# Tuning a minibinder against a DUF3276 family protein

The target is a DUF3276 family protein from the Bacteroidota/Chlorobiota group.

Target sequence: MDALFSKMVKSGKTTYFLDVKEAKNNTKYLNITASSPSREDPKKFAKRSVALFSNAADEFVEALHEAVEHMKA

Starting binder: SKEEEEFIKEASILARKYMELLNKNGGAVPFVREFIKEVKEKAKNFDSPEVKEEVKEQVDMLRETIKDLESQ

Backbone model:
Amino acid sequence: MDALFSKMVKSGKTTYFLDVKEAKNNTKYLNITASSPSREDPKKFAKRSVALFSNAADEFVEALHEAVEHMKA
Amino acid sequence: SKEEEEFIKEASILARKYMELLNKNGGAVPFVREFIKEVKEKAKNFDSPEVKEEVKEQVDMLRETIKDLESQ
């Protein structure tokens, strides 16, 4: 696992992994993985991931802040 | 400082790897406990509230996961 930067956020039994990785063309990207116990087998974990590339990063962060504000309302 | 930032970065990468290992293998608990002891001791060398707080946050997540595994 060759992450340039990693951070986690744990919410209950779900862990969100934020990994900055480098693609083969040397472009950096953020991989966000949600990992939680599988409903079929609690000893196993279900994972879902999305990639966020640098060209969308500022806009994504702005949208995320707005969404989080609506959670607080 | 640059040294504090590099330590936090490296510790975060390791903590992330250990969390994934815990999620795969309960036999990893003794190794993760040793990592927790070591990283907390090294964090004291910086005498830095920022380093101490970042390390505590990651250690708490690992400890919570160990507690969940041991209660199954």

All structures and binding outcomes here are computed predictions, not measurements.

## Glu64→Asp

Our model estimates that Glu64→Asp leaves binding about the same. Both acidic side chains, on the binder's helix 3, rest against target Lys10, so the extra carbon seems dispensable. The starting design remains the current lead.

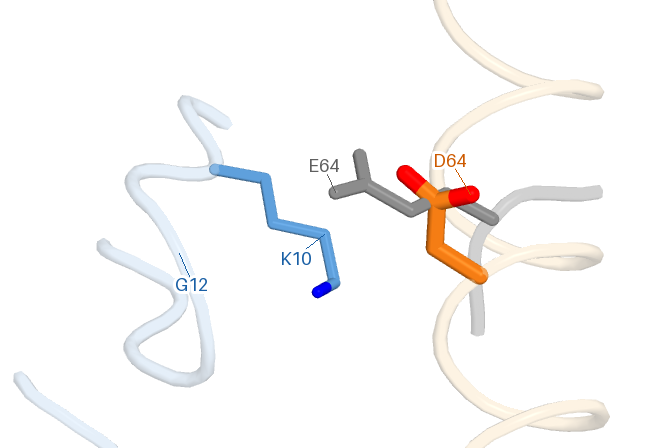
Glu64→Asp beside target Lys10 and Gly12, with the old side chain gray, the new one orange and target residues blue. Each close-up shows one of several predicted models, with close polar atoms joined by dashes; a bond that most other predictions lack is treated as absent in the text.

## Met61→Ile

The binder with Met61→Ile is predicted to far outbind the current lead. Either residue packs from helix 3 onto the target strand at Met8, Val9 and Lys10, but stiffer, branched isoleucine may fit more snugly. Binder Gln58 also gains contacts with target Lys7 and Met8, including a hydrogen bond to the latter's backbone. This variant becomes the current lead.

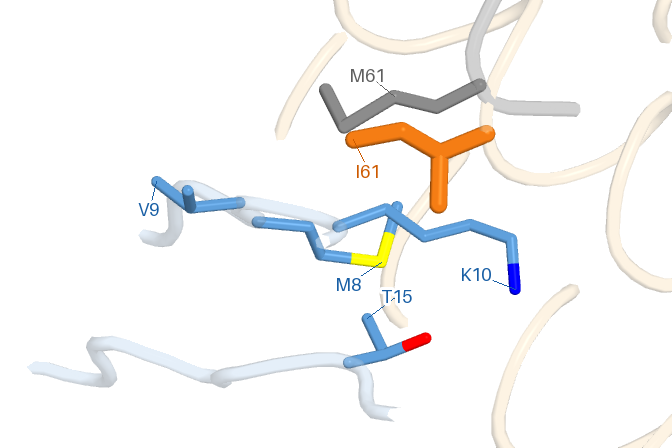
Met61→Ile with target Met8, Val9, Lys10 and Thr15.

## Ile13→Glu/Lys17→Glu

If the binder takes on Ile13→Glu/Lys17→Glu, its engagement is expected to be severely impaired. On helix 1, Ile13 lies against target Phe5, and Lys17 forms a salt bridge with target Asp2. The variant cannot be placed reliably, but it plausibly trades a greasy contact and a charge pair for repulsion. Neither swap is kept.

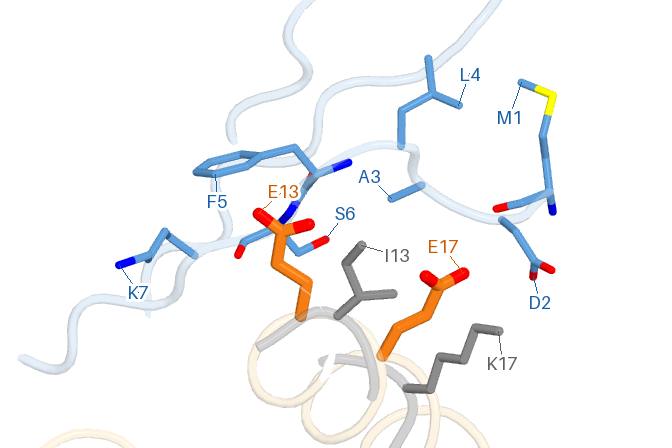
Ile13→Glu/Lys17→Glu overlaid on the current lead's pose, near target Asp2 and Phe5.

## Arg16→Lys/Gln58→Glu

Binding is modelled for Arg16→Lys/Gln58→Glu, which hurts it badly. Arg16, on helix 1, stretches across target Ser6, Met8 and Phe17 and pairs with Asp19, while binder Gln58 hydrogen-bonds to the target backbone. Lysine lacks arginine's broad, flat tip, and glutamate lacks glutamine's hydrogen bond donor. Either could matter, but no dependable structure emerges, and both are dropped.

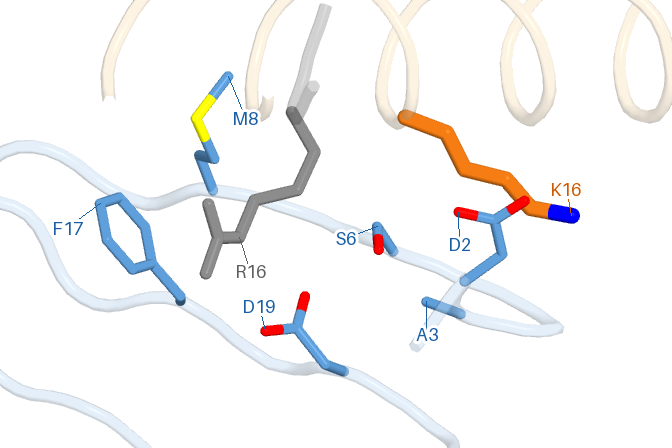
Arg16→Lys overlaid on the current lead's pose, near target Ser6, Met8, Phe17 and Asp19.

## Glu20→Tyr/Asp68→Arg

Relative to the current lead, Glu20→Tyr/Asp68→Arg greatly weakens the predicted association. Glu20 on helix 1 pairs with target Lys47, and Asp68 on helix 3 with target Lys10. The variant's placement is uncertain, but both acids are gone, and arginine could repel the lysine that aspartate attracts. The current lead stands.

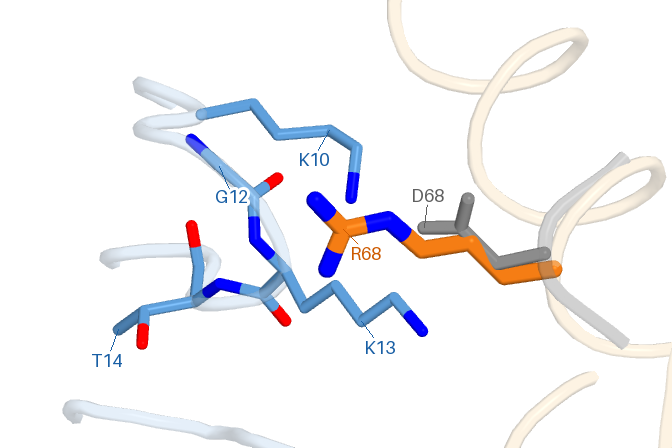
Asp68→Arg overlaid on the current lead's pose, near target Lys10 and Lys13.

## Ile61→Arg

Ile61→Arg appears to impair binding sharply in the model, which settles on no convincing arrangement. Isoleucine sits against target Met8, Val9 and Lys10. A long, positive side chain probably suits neither the two hydrophobic residues nor the lysine, so Ile61 stays.

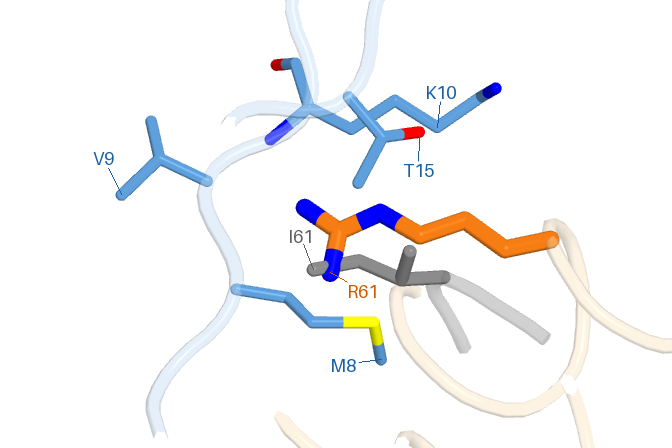
Ile61→Arg with target Met8, Val9 and Lys10.

## Arg16→Thr

Our model estimates that Arg16→Thr greatly diminishes binding. The new contacts are uncertain, but short, neutral threonine cannot replace the salt bridge to target Asp19 and is unlikely to span target Ser6, Met8 and Phe17. Arg16 is retained.

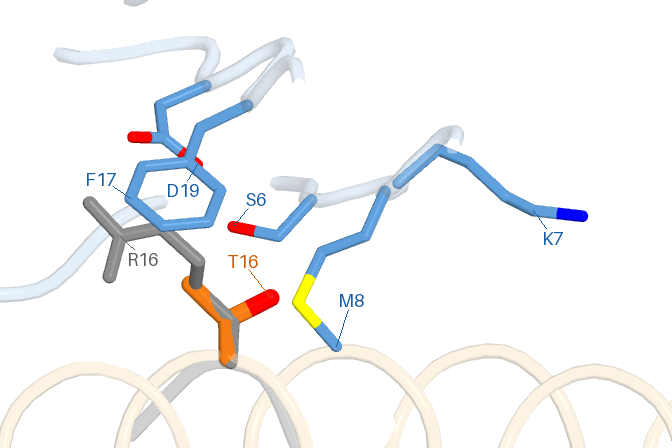
Arg16→Thr overlaid on the current lead's pose, near target Ser6, Met8, Phe17 and Asp19.

## Ile13→Tyr

The binder with Ile13→Tyr is predicted to underperform the current lead. Tyrosine gives up isoleucine's packing against target Phe5 and instead hydrogen-bonds to target Asp2. That polar link to a loop seems a poor exchange for hydrophobic contact with a strand, and Ile13 stays.

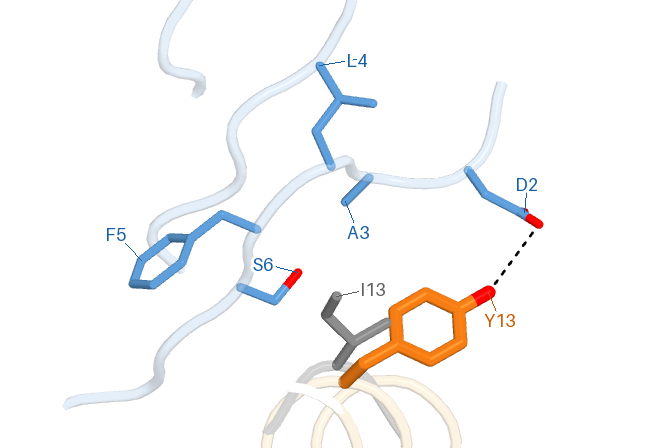
Ile13→Tyr with target Asp2 and Phe5.

## Glu20→Arg/Ile61→Val

With Glu20→Arg/Ile61→Val, the binder's engagement is expected to suffer. Arg20 loses the salt bridge to target Lys47 and finds no lasting partner, while the smaller Val61 keeps target Met8 and Lys10 but misses Val9. Binder Met19 picks up target Thr15, but binder Leu69 leaves target Phe45, and binder Gln72 loses its hydrogen bond to target Lys43. The swaps' effects cannot be separated, and neither carries forward.

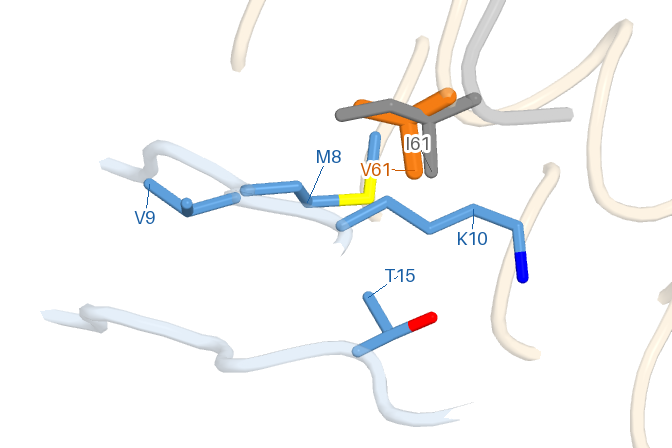
Ile61→Val with target Met8, Val9 and Lys10.

## Arg16→Ile/Leu69→Met

Modelled together, Arg16→Ile/Leu69→Met hurt binding severely. No trustworthy complex results. Isoleucine cannot reproduce arginine's pairing with target Asp19, and flexible methionine may sit less well than helix 3's Leu69 against target Phe45. The earlier threonine result makes position 16 the likelier cause, without proving it. Both swaps are discarded.

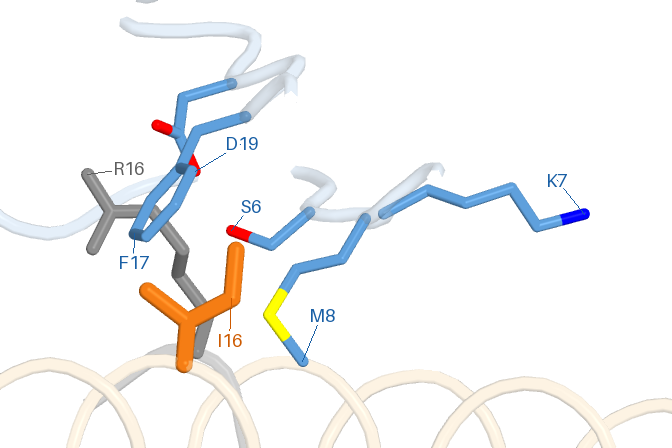
Arg16→Ile with target Ser6, Met8, Phe17 and Asp19.

## Glu20→Trp/Asn23→Gly

Compared with the current lead, Glu20→Trp/Asn23→Gly weakens the computed association. Tryptophan makes no stable contact to replace the bridge to target Lys47. One helical turn along, Asn23 leans on target Phe45, which glycine only grazes. Binder Lys17 also loses its bridge to target Asp2, although binder Met19 gains target Thr15. Glycine may loosen the helix as well. The variant is set aside.

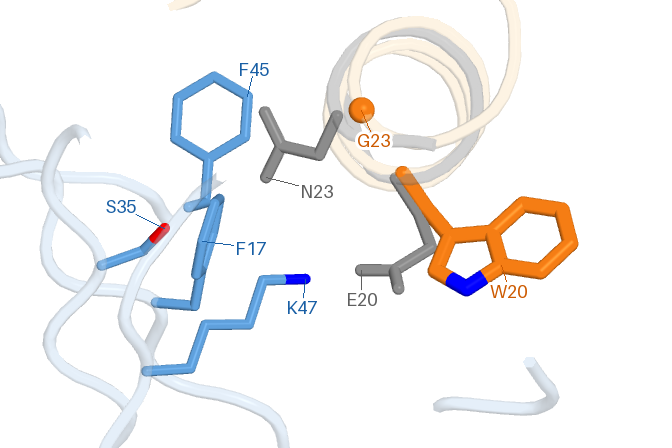
Glu20→Trp/Asn23→Gly with target Phe17, Ser35, Phe45 and Lys47.

## Glu20→Tyr

On its own, Glu20→Tyr appears to impair modelled binding. The ring merely brushes target Asp19 and Lys21, apparently too little to repay the lost salt bridge to target Lys47. The drop is smaller than with Glu20→Tyr/Asp68→Arg, suggesting that the charge reversal at 68 adds harm in that pair. Glu20 stays.

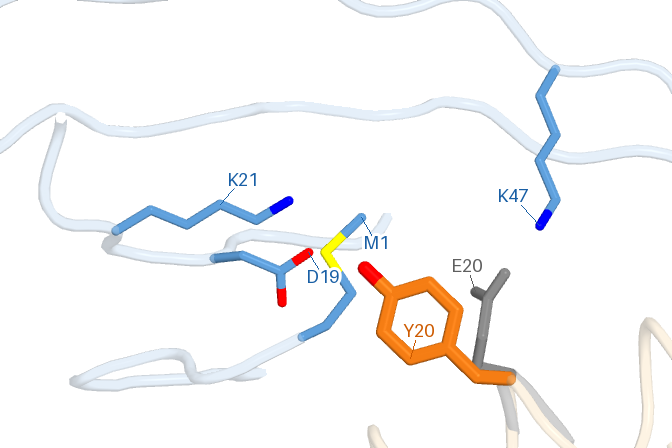
Glu20→Tyr with target Asp19, Lys21 and Lys47.

## Leu69→Tyr

Our model estimates that Leu69→Tyr diminishes binding. Leucine nestles against target Phe45, whereas tyrosine holds no consistent contact, and binder Gln72 loses its hydrogen bond to the backbone of target Lys43. The ring may be too bulky for this spot, and the swap is dropped.

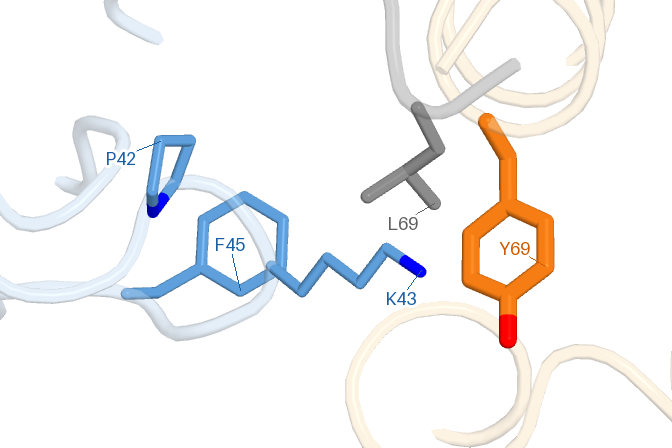
Leu69→Tyr with target Pro42, Lys43 and Phe45.

## Glu54→Gln/Leu69→Phe

The binder with Glu54→Gln/Leu69→Phe falls short of the current lead in predicted binding. Neutralizing Glu54 on helix 3 reduces its salt bridge with target Lys7 to a glancing touch. Phe69, like tyrosine, fails to settle on target Phe45, hinting that shape matters more than the hydroxyl. Binder Asp68 also lets go of target Lys10, and binder Gln72 of target Pro42. Neither swap is kept.

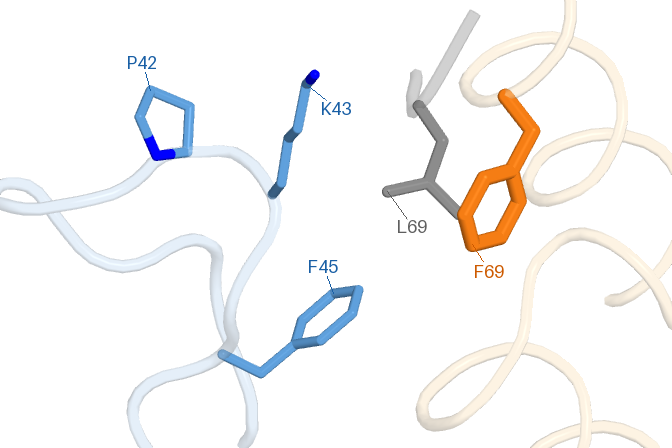
Leu69→Phe with target Pro42, Lys43 and Phe45.

## Met19→Phe/Glu20→Arg

If the binder takes on Met19→Phe/Glu20→Arg, its engagement is expected to fall steeply. On helix 1, Phe19 keeps methionine's contacts with target Met8 and Phe17 and adds Thr15. Arg20, however, replaces attraction to target Lys47 with a positive charge close to target Lys21. Binder Asp68 and Leu69 also lose target Lys10 and Phe45, respectively. Repulsion, added bulk or both may be responsible, and the current lead holds.

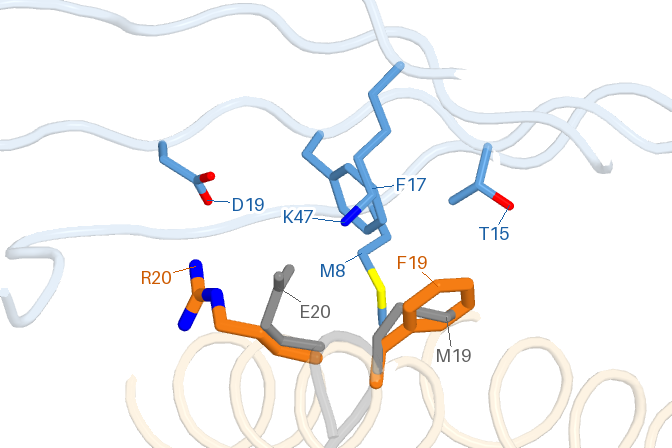
Met19→Phe/Glu20→Arg with target Met8, Thr15, Phe17 and Lys47.

## Glu20→Gln/Gln72→Tyr

Binding is computed for Glu20→Gln/Gln72→Tyr, which hurts it greatly. Gln20 has glutamate's size without its charge and makes no persistent contact in place of the bridge to target Lys47. At the binder's tail, Gln72 rests on target Pro42 and hydrogen-bonds to the backbone there and at Lys43, whereas tyrosine only skims target Lys13. Both losses may contribute, and the variant is dropped.

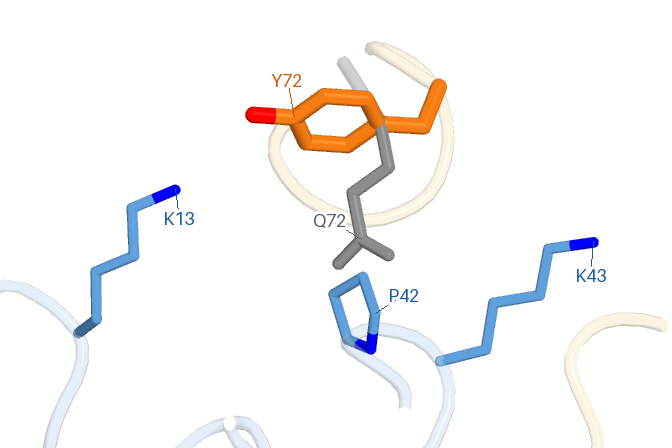
Gln72→Tyr with target Lys13, Pro42 and Lys43.

## Asn23→Glu/Asp68→Glu

Relative to the current lead, Asn23→Glu/Asp68→Glu strengthens the predicted association. Glu23 keeps asparagine's contact with target Phe45, reaches target Phe17, hydrogen-bonds to target Ser35 and takes over the salt bridge to target Lys47 from binder Glu20. Glu68 still pairs with target Lys10 and now also lies against target Lys13, while binder Met19 gains target Thr15. Longer reach plausibly helps, though neither swap is tested alone. Both are kept.

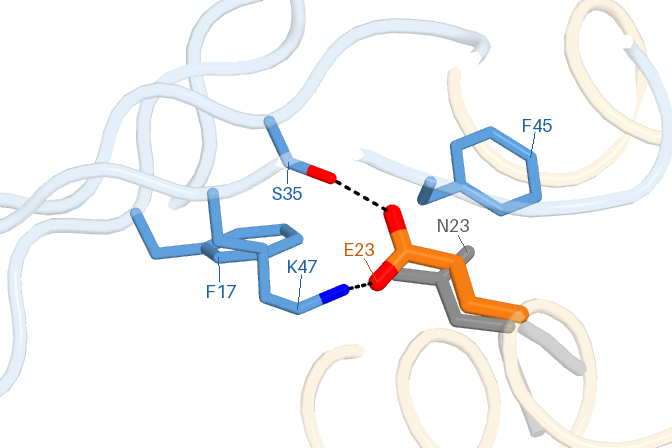
Asn23→Glu with target Phe17, Ser35, Phe45 and Lys47.

## Asn23→Glu/Met61→Ile/Asp68→Glu

The best design overall carries these three swaps. It is predicted to bind far better than the starting binder, and its interface is modelled with confidence.

Final binder: SKEEEEFIKEASILARKYMELLEKNGGAVPFVREFIKEVKEKAKNFDSPEVKEEVKEQVDILRETIKELESQ

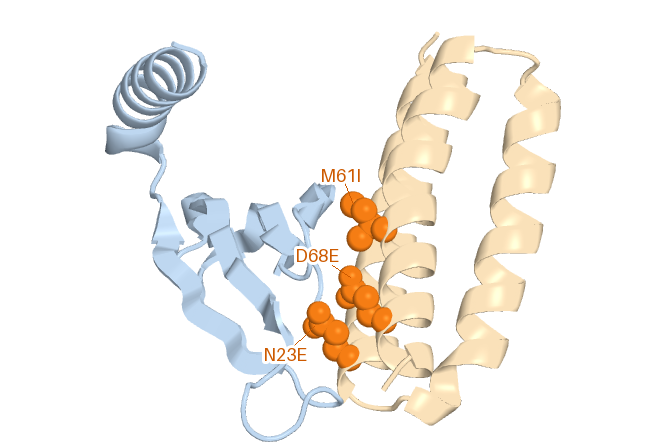
The final complex, with the target pale blue, the binder pale orange and the side chains from Asn23→Glu/Met61→Ile/Asp68→Glu as orange spheres.

## What this target wants from a binder

The predictions favor branched, nonaromatic hydrophobic side chains against the target's strands: binder Ile61 on target Met8, Val9 and Lys10, binder Ile13 on target Phe5, and binder Leu69 on target Phe45. Binder Met19 and Arg16 both cover target Met8 and Phe17, with the arginine also pairing with target Asp19. Every variant that replaces this arginine fares far worse in the model.

They also favor acids facing the target's lysines: binder Glu54 for Lys7, Glu68 for Lys10 and Glu23 for Lys47. That last lysine seems to need an acidic partner, which binder position 20 or 23 can supply. Binder position 64 accepts either acid. Glutamines complete the interface, with binder Gln58 bonding to the backbone of target Met8 and binder Gln72 resting on the target loop at Pro42 and Lys43.

The predictions argue against aromatic rings at binder positions 13 and 69, arginine at 61, and removing the acid at 20 with nothing to take its place. Arginine at 20 or 68 also looks unfavorable, though each is seen only alongside another swap.